Shaping a nanobody against a Bacillaceae ABC transporter

The target is an ABC transporter from Bacillaceae, or possibly one domain of it. The site is mostly helical and rich in acidic side chains, with aromatic residues among them.

Target sequence: MKPLHEVFHNWQEKLDQDEWYFGHFFEEITTSMTSEEAFQYIPVVIQELVKLRNGFLIGEMVDFLHAVYEVANTTEIHPVLIQEKENLEGIIRKFWDEYSQQAFSEFKKSLRWK

Starting nanobody: QVQLVESGGALVQPGGSLRLSCAASGFTVSRRNMRWYRQAPGKEREWVAGISRRGGSTSYEDSVKGRFTISRDDARNTVYLQMNSLKPEDTAVYYCAAGLFGVSRDVEGFHYWGQGTQVTVSS

Structure prediction before any mutation:
Amino acid sequence: MKPLHEVFHNWQEKLDQDEWYFGHFFEEITTSMTSEEAFQYIPVVIQELVKLRNGFLIGEMVDFLHAVYEVANTTEIHPVLIQEKENLEGIIRKFWDEYSQQAFSEFKKSLRWK
Amino acid sequence: QVQLVESGGALVQPGGSLRLSCAASGFTVSRRNMRWYRQAPGKEREWVAGISRRGGSTSYEDSVKGRFTISRDDARNTVYLQMNSLKPEDTAVYYCAAGLFGVSRDVEGFHYWGQGTQVTVSS
């Protein structure tokens, strides 16, 4: 399994050459996961997400987080999400992007997360 | 819960036009890769057109390029397939499909499907 942080290496050039770059990278990670493995992977996604300082990349990672949760097939809020909630809301507000705002709002709604 | 509902299929003459609609609920349509597929009697389901999440880049199967146009209306949460210059070989049930958020590739990556809408092109 590729380290998640590798998705960001030269990402703009890779995306310019392949609009499916993020989707292909993320799909390689999720295709092999059981629901249990997906739930246990959530902290890995959050660790990378809270480091981002680019609204576009934040949106990509929120979508990936949502996809991992779909594979996990649960509405259980992982403790790491509770721990990092203020950080997540902070970066989404600071590096504002309409897509990322909508994506995060829908993600929270899917878990009934207040 | 994700739901996709296709509409707009009809009987048309060769050379005619139709617009298919795919109304999405349970997610914002721009957050998933969306595709149209079709299946003619006795044939396997085949990809027709796709529109990517976020940027809305479009792609088409060779036999429909220049005749079909996929588009997305975010305000109505709907994907369209405008079909012009219809031919008898376009006769099929047309399906709308959605992938996981931010994750997508071939047909295996498209997890959600509508019930389909019948398009029949005959004189």

All structures and effects on binding described here are computed, not measured. Residues are numbered sequentially along each chain, not by an antibody scheme. Each step makes one or more swaps in the template, the best nanobody so far. Swapped residues always belong to the nanobody's binding loops, CDR1 to CDR3.

1. Arg31→Trp comes with Gly109→Lys. In CDR1, Arg31 forms salt bridges with target Asp63 and Glu106, hydrogen-bonds to His66 and lies against Tyr99 and Ala103; Gly109 in CDR3 grazes target Glu27. The variant ranks far worse. No reliable pose emerges, plausibly because tryptophan cannot replace arginine's charge pairing, though Lys109 may contribute.

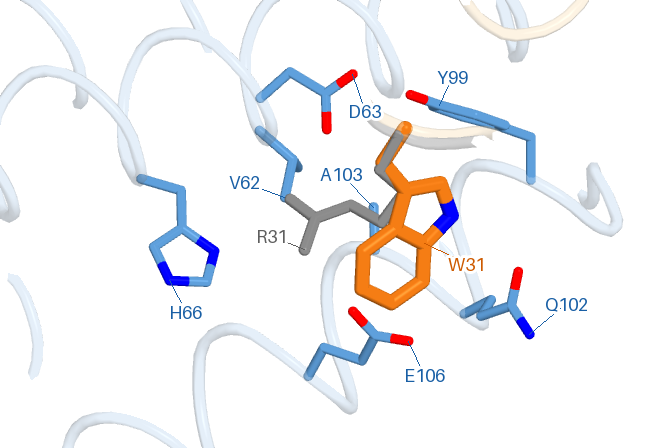
Arg31→Trp overlaid on the template's pose near target Asp63, His66 and Glu106, with the old side chain gray, the new one orange and target residues blue. In every panel, a dashed line is a polar contact in that particular model; the text goes by what most predictions agree on, which may be fewer bonds.

2. Thr28→Val and Asn33→Val alter CDR1, where Thr28 hydrogen-bonds to target Glu106 through side chain and backbone, and Asn33 rests on target Trp20. Predicted affinity decreases sharply. The complex cannot be modelled with confidence; losing threonine's hydroxyl may matter, but either swap could be responsible.

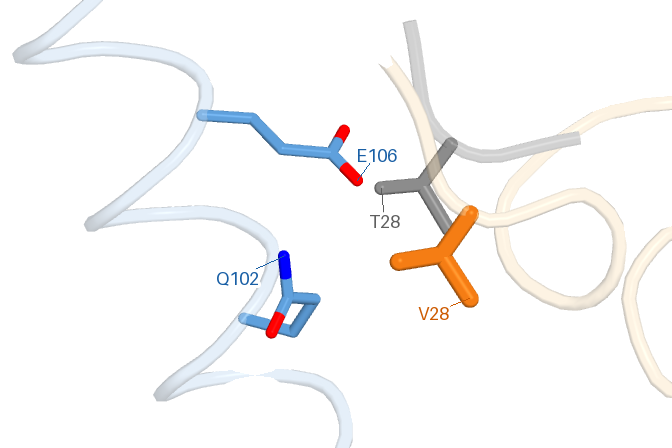
Thr28→Val beside target Gln102 and Glu106.

3. Arg54→Gln is paired with Phe101→Leu. In CDR2, Arg54 bridges target Glu60 and Asp97, lies against Phe56 and Tyr99, and hydrogen-bonds to Phe56's backbone. In CDR3, Phe101 contacts target Asp63, His66 and Glu70. This is a far poorer predicted binder, with no dependable pose. The lost charge, the lost ring or both may explain it.

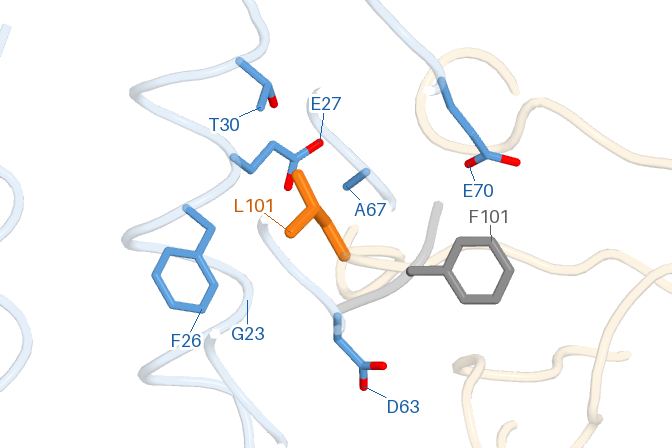
Phe101→Leu overlaid on the template's pose, near target Phe26, Asp63 and Glu70.

4. Thr28→Ser alone trims a methyl group from the residue bonded to target Glu106. Predicted affinity is essentially unchanged, and the template stays. Ser28 hydrogen-bonds to target Gln102 and Glu106, suggesting that a hydroxyl suffices, although nanobody Leu100 and Tyr112 lose contacts with target Glu70.

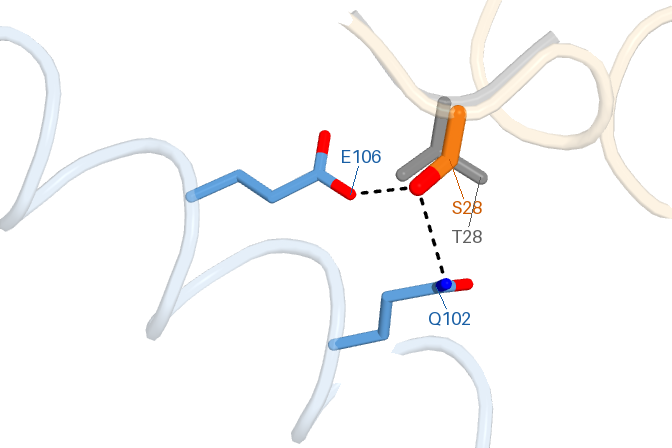
Thr28→Ser with target Gln102 and Glu106.

5. Val103→Trp and Arg105→Tyr replace CDR3 residues that lean on target Glu27, Arg105 adding a salt bridge and a backbone hydrogen bond. The pair is predicted to diminish binding. Trp103 spreads over target Phe26, Glu60, Phe64 and their neighbors, while Tyr105 meets Trp20, Gly23 and His24. Polar losses may outweigh this packing: the Glu27 salt bridge goes, as do bonds from nanobody Thr28, Arg31 and Arg53.

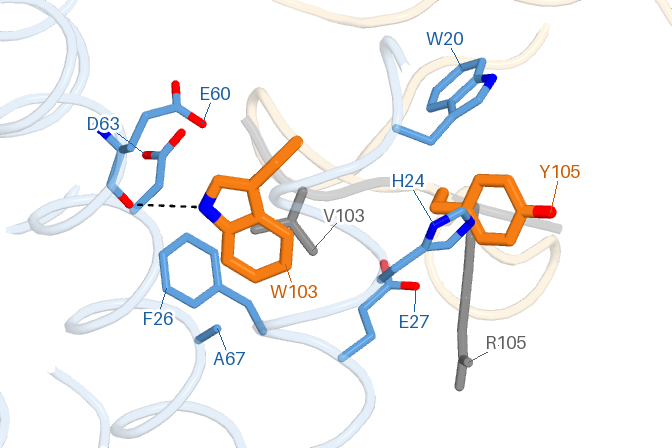
Val103→Trp and Arg105→Tyr near target Trp20, Glu27 and Asp63, with the template overlaid on the new pose.

6. Arg32→Tyr, Arg54→Lys, Ser57→Arg and Leu100→Val arrive together. Arg32 pairs with target Glu70, which Leu100 also touches; Arg54 bridges target Glu60 and Asp97; Ser57 hydrogen-bonds to target Glu19. The design ranks far worse and has no reliable pose. Disturbing two salt-bridging arginines is a plausible cause, though no swap is isolated.

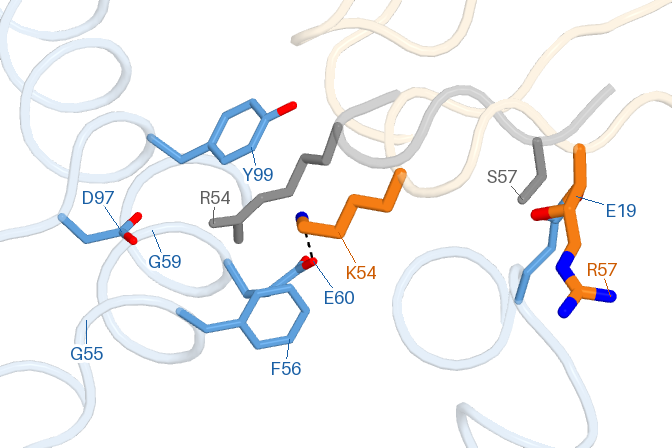
Arg54→Lys and Ser57→Arg among target Glu19, Phe56, Glu60 and Asp97.

7. Ser30→Lys and Asn33→Ser accompany Leu100→Tyr and Phe101→Val. Ser30 skims target Tyr99, Asn33 rests on Trp20, and both CDR3 residues touch target Glu70. Predicted affinity decreases steeply. Lys30 now meets target Tyr99, and Tyr100 and Val101 retain their predecessors' partners, but Ser33 hardly reaches Trp20. The smaller side chains may bury less surface, yet the contacts do not fully explain the drop.

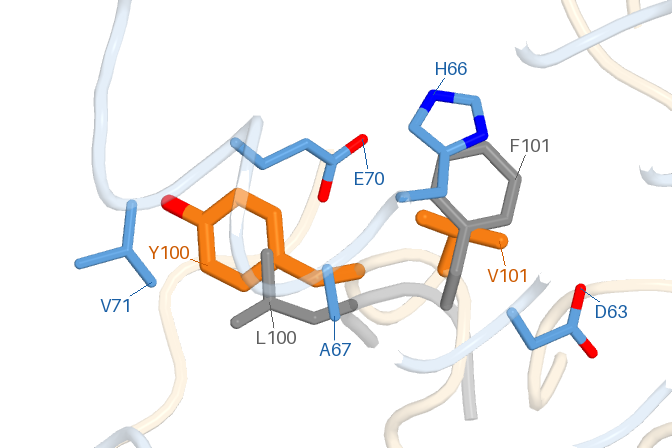
Phe101→Val and Leu100→Tyr against target Asp63, His66 and Glu70.

8. Gly102→Ala adds a methyl where CDR3 passes lightly over target Phe22, Gly23, Phe26 and Asp63. The result is a poorer predicted binder. Ala102 only brushes target Glu27; nanobody Val103 gains packing, while Leu100 and Tyr112 lose contacts with target Glu70. The loop may be shifting to accommodate the methyl.

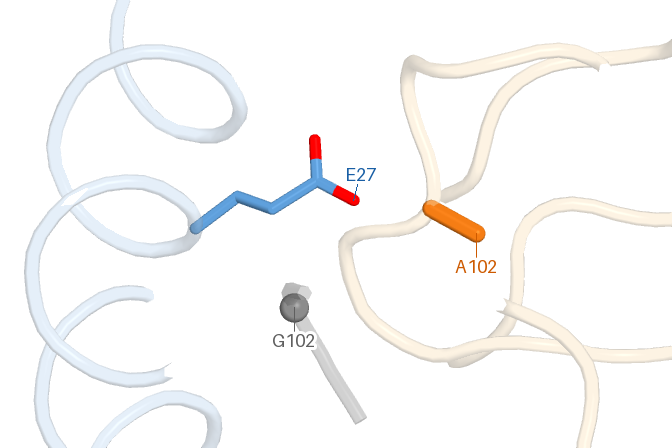
Gly102→Ala near target Glu27, with the template overlaid on the new pose.

9. Gly55→Leu gives a side chain to a CDR2 position with no stable target contact. Predicted affinity increases, and this becomes the template. Leu55 settles against target Leu15 and Phe56, probably covering exposed hydrophobic surface. Elsewhere, nanobody Thr28 gains a hydrogen bond to target Gln102, and Tyr112 loses its bond to Glu70.

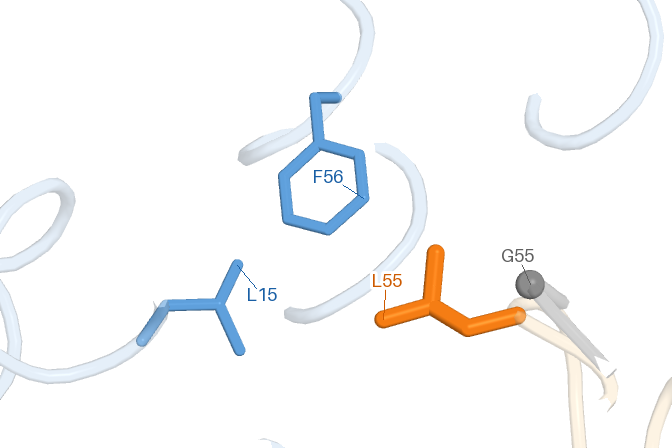
Gly55→Leu with target Leu15 and Phe56.

10. Phe27→Gln and Tyr112→Asn replace aromatics that only graze target Glu106 and Glu70, respectively. The variant ranks worse. Gln27 remains marginal and Asn112 makes no lasting contact, so the interface explains little. The rings may help support the nanobody's own loops.

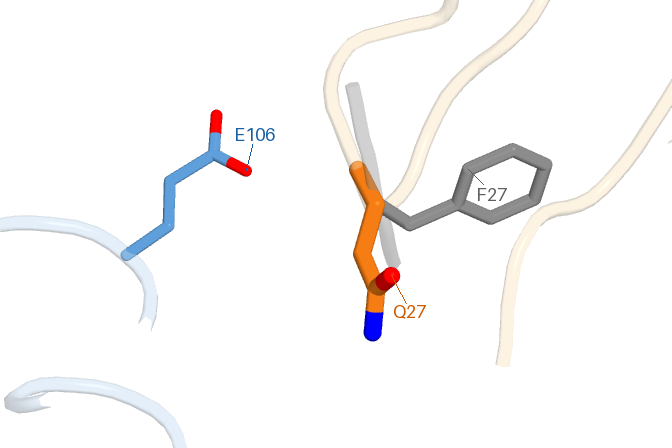
Phe27→Gln beside target Glu106.

11. Arg31→Gly and Leu100→Ile change the residue bridging target Asp63 and Glu106 and one that now rests on target Ala67. Together they are predicted to diminish binding greatly. No trustworthy pose remains, which fits a need for Arg31, although isoleucine's branching could also interfere.

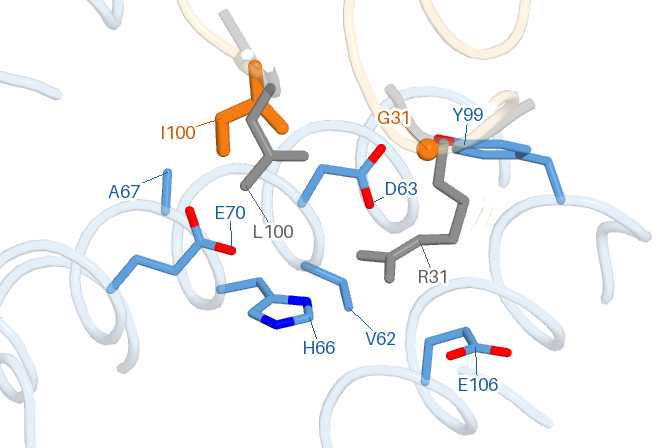
Arg31→Gly and Leu100→Ile near target Asp63, Ala67 and Glu106.

12. Arg54→Gln returns, now with Phe101→Trp. Arg54 still bridges target Glu60 and Asp97, while Phe101 in this template sits among target Phe26, Asp63, Phe64 and Ala67. This is a much poorer predicted binder, and its placement is uncertain. Glutamine cannot form salt bridges, and tryptophan may fit this patch badly.

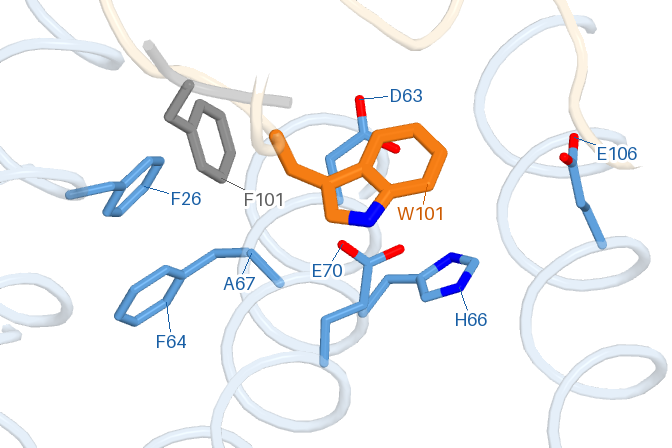
Phe101→Trp overlaid on the template's pose, near target Phe26, Phe64 and Ala67.

13. Arg31→Gly is combined with Tyr112→Met. Arg31 pairs with target Asp63 and Glu106, whereas Tyr112 just skims target Glu70. The design ranks far worse, without a credible pose. Three variants lacking Arg31 have now fared alike with different companion swaps, which implicates the arginine without isolating it.

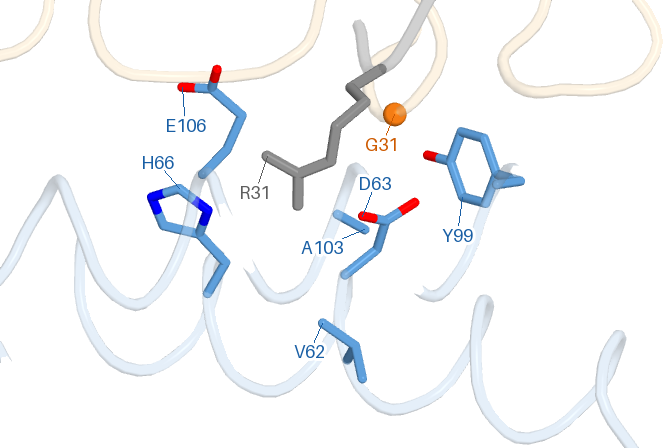
Arg31→Gly among target Asp63, His66, Tyr99 and Glu106.

14. Arg54→Asn and Phe101→Tyr alter the bridge to target Glu60 and Asp97 and the ring beside target Phe26 and Phe64. Predicted affinity decreases drastically, and no pose is convincing. Loss of the arginine's charge and reach is a likely cause, though burying a tyrosine hydroxyl could also be costly.

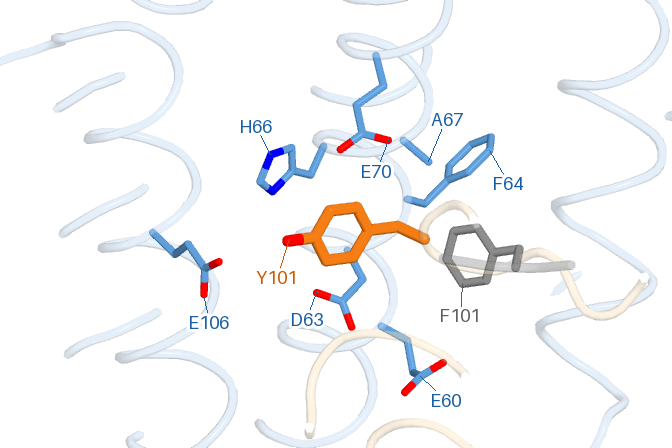
Phe101→Tyr overlaid on the template's pose, near target Asp63, Phe64 and Ala67.

15. Thr28→Ser joins Leu100→Phe. Thr28 hydrogen-bonds to target Gln102 and Glu106, and Leu100 touches target Ala67. The pair is predicted to boost binding, and both swaps enter the template. Ser28 keeps those bonds, Phe100 covers target Asp63, His66, Ala67 and Glu70, and nanobody Tyr112 settles against Glu70. Since serine alone is neutral in step 4, the broader ring probably supplies the gain.

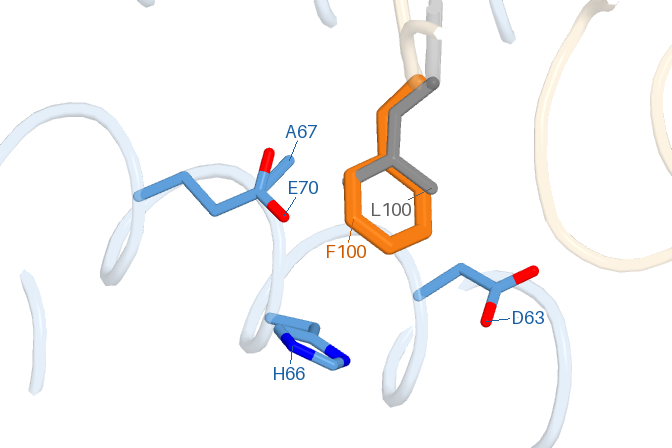
Leu100→Phe against target Asp63, His66, Ala67 and Glu70.

16. Phe110→Met and His111→Arg lie late in CDR3, where Phe110 has no persistent target contact and His111 grazes target Glu70. The variant is a better predicted binder and becomes the template. Arg111 forms a salt bridge with target Glu70 and hydrogen-bonds to its backbone. That pairing is the likelier reason, though Met110, still off the interface, could act indirectly.

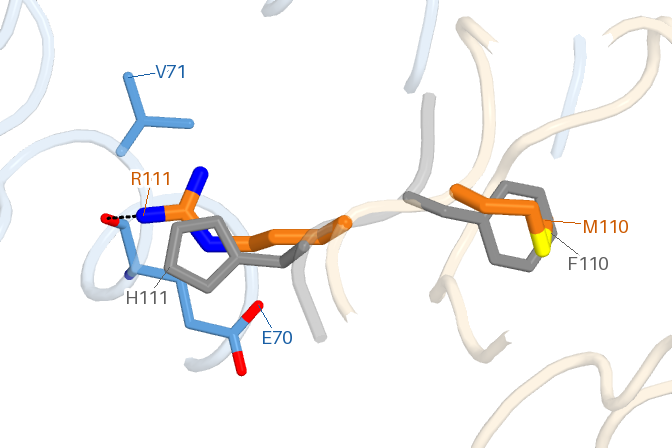
His111→Arg and Phe110→Met with target Glu70 and Val71.

17. Ser28→Thr comes with Val103→Leu. Ser28 bonds to target Gln102 and Glu106; Val103 lies on target Trp20, Gly23 and His24, its backbone bonded to Glu27. The design ranks about the same, so neither swap is kept. The hydrogen bonds survive, Thr28 adds packing on target Gln102, and Leu103 rests only on His24. Small gains and losses may cancel.

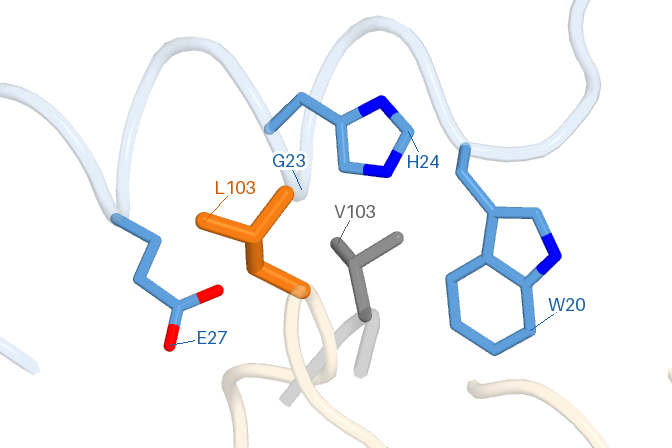
Val103→Leu near target Trp20, Gly23, His24 and Glu27.

18. Ser30→Ile accompanies Gly99→Ala, Gly102→Ala and Gly109→Ala. Ser30 skims target Tyr99; Gly99 has no stable partner; Gly102 brushes target Trp20 and Glu27, and Gly109 only Glu27. Predicted affinity increases, and all four are kept. Ile30 lies against target Tyr99 and nanobody Phe101 gains contact with target Asp63. The alanines touch little but may stiffen CDR3. Gly102→Ala alone ranks worse in step 8, so its cost is perhaps offset or dependent on context.

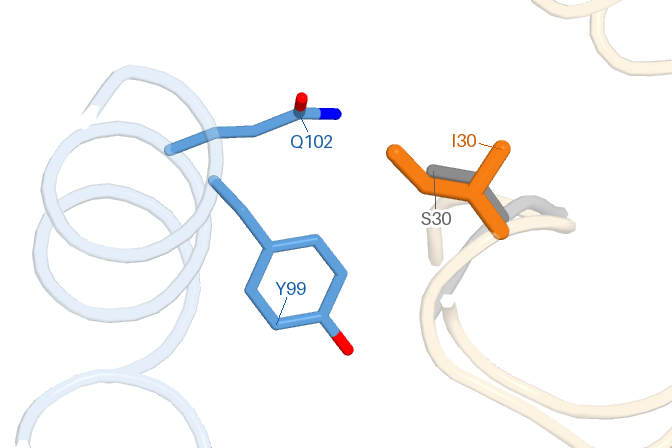
Ser30→Ile beside target Tyr99 and Gln102.

The design from step 18 is the best overall: a far better predicted binder than the start, with a confidently modelled interface.

Final nanobody: QVQLVESGGALVQPGGSLRLSCAASGFSVIRRNMRWYRQAPGKEREWVAGISRRLGSTSYEDSVKGRFTISRDDARNTVYLQMNSLKPEDTAVYYCAAAFFAVSRDVEAMRYWGQGTQVTVSS

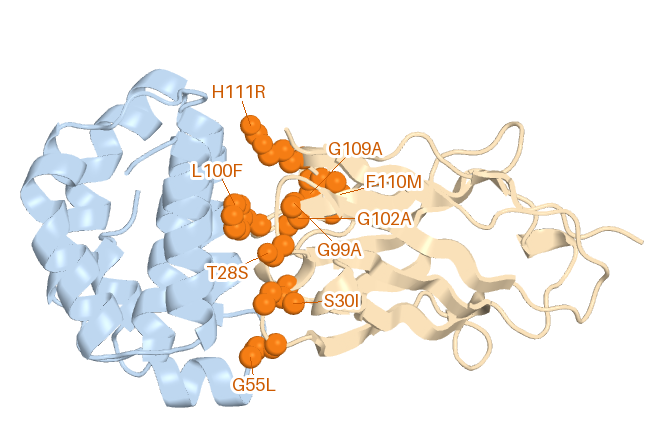
The final complex, with the target pale blue, the nanobody pale orange and side chains that differ from the start as orange spheres.

The predictions favor arginines facing this target's acids: nanobody Arg31 at target Asp63 and Glu106, Arg53 at Glu60 and Asp63, Arg54 at Glu60 and Asp97, and Arg32 and Arg111 at Glu70. They also favor a small hydroxyl-bearing residue, serine or threonine, at nanobody position 28.

Around these charges, they favor hydrophobic packing: phenylalanines at nanobody positions 100 and 101 against the helix carrying target Ala67, valine or leucine at 103, and possibly isoleucine at 30. Leucine at 55 improves the prediction when introduced, although its contacts are not among the steady ones in the final model.

The predictions argue most strongly against replacing nanobody Arg31, Arg54 or Phe101, and they suggest caution at Asn33. Every variant that changes one of these ranks far worse, though always with other swaps present. They also discourage bulky rings that gain packing at the expense of existing salt bridges.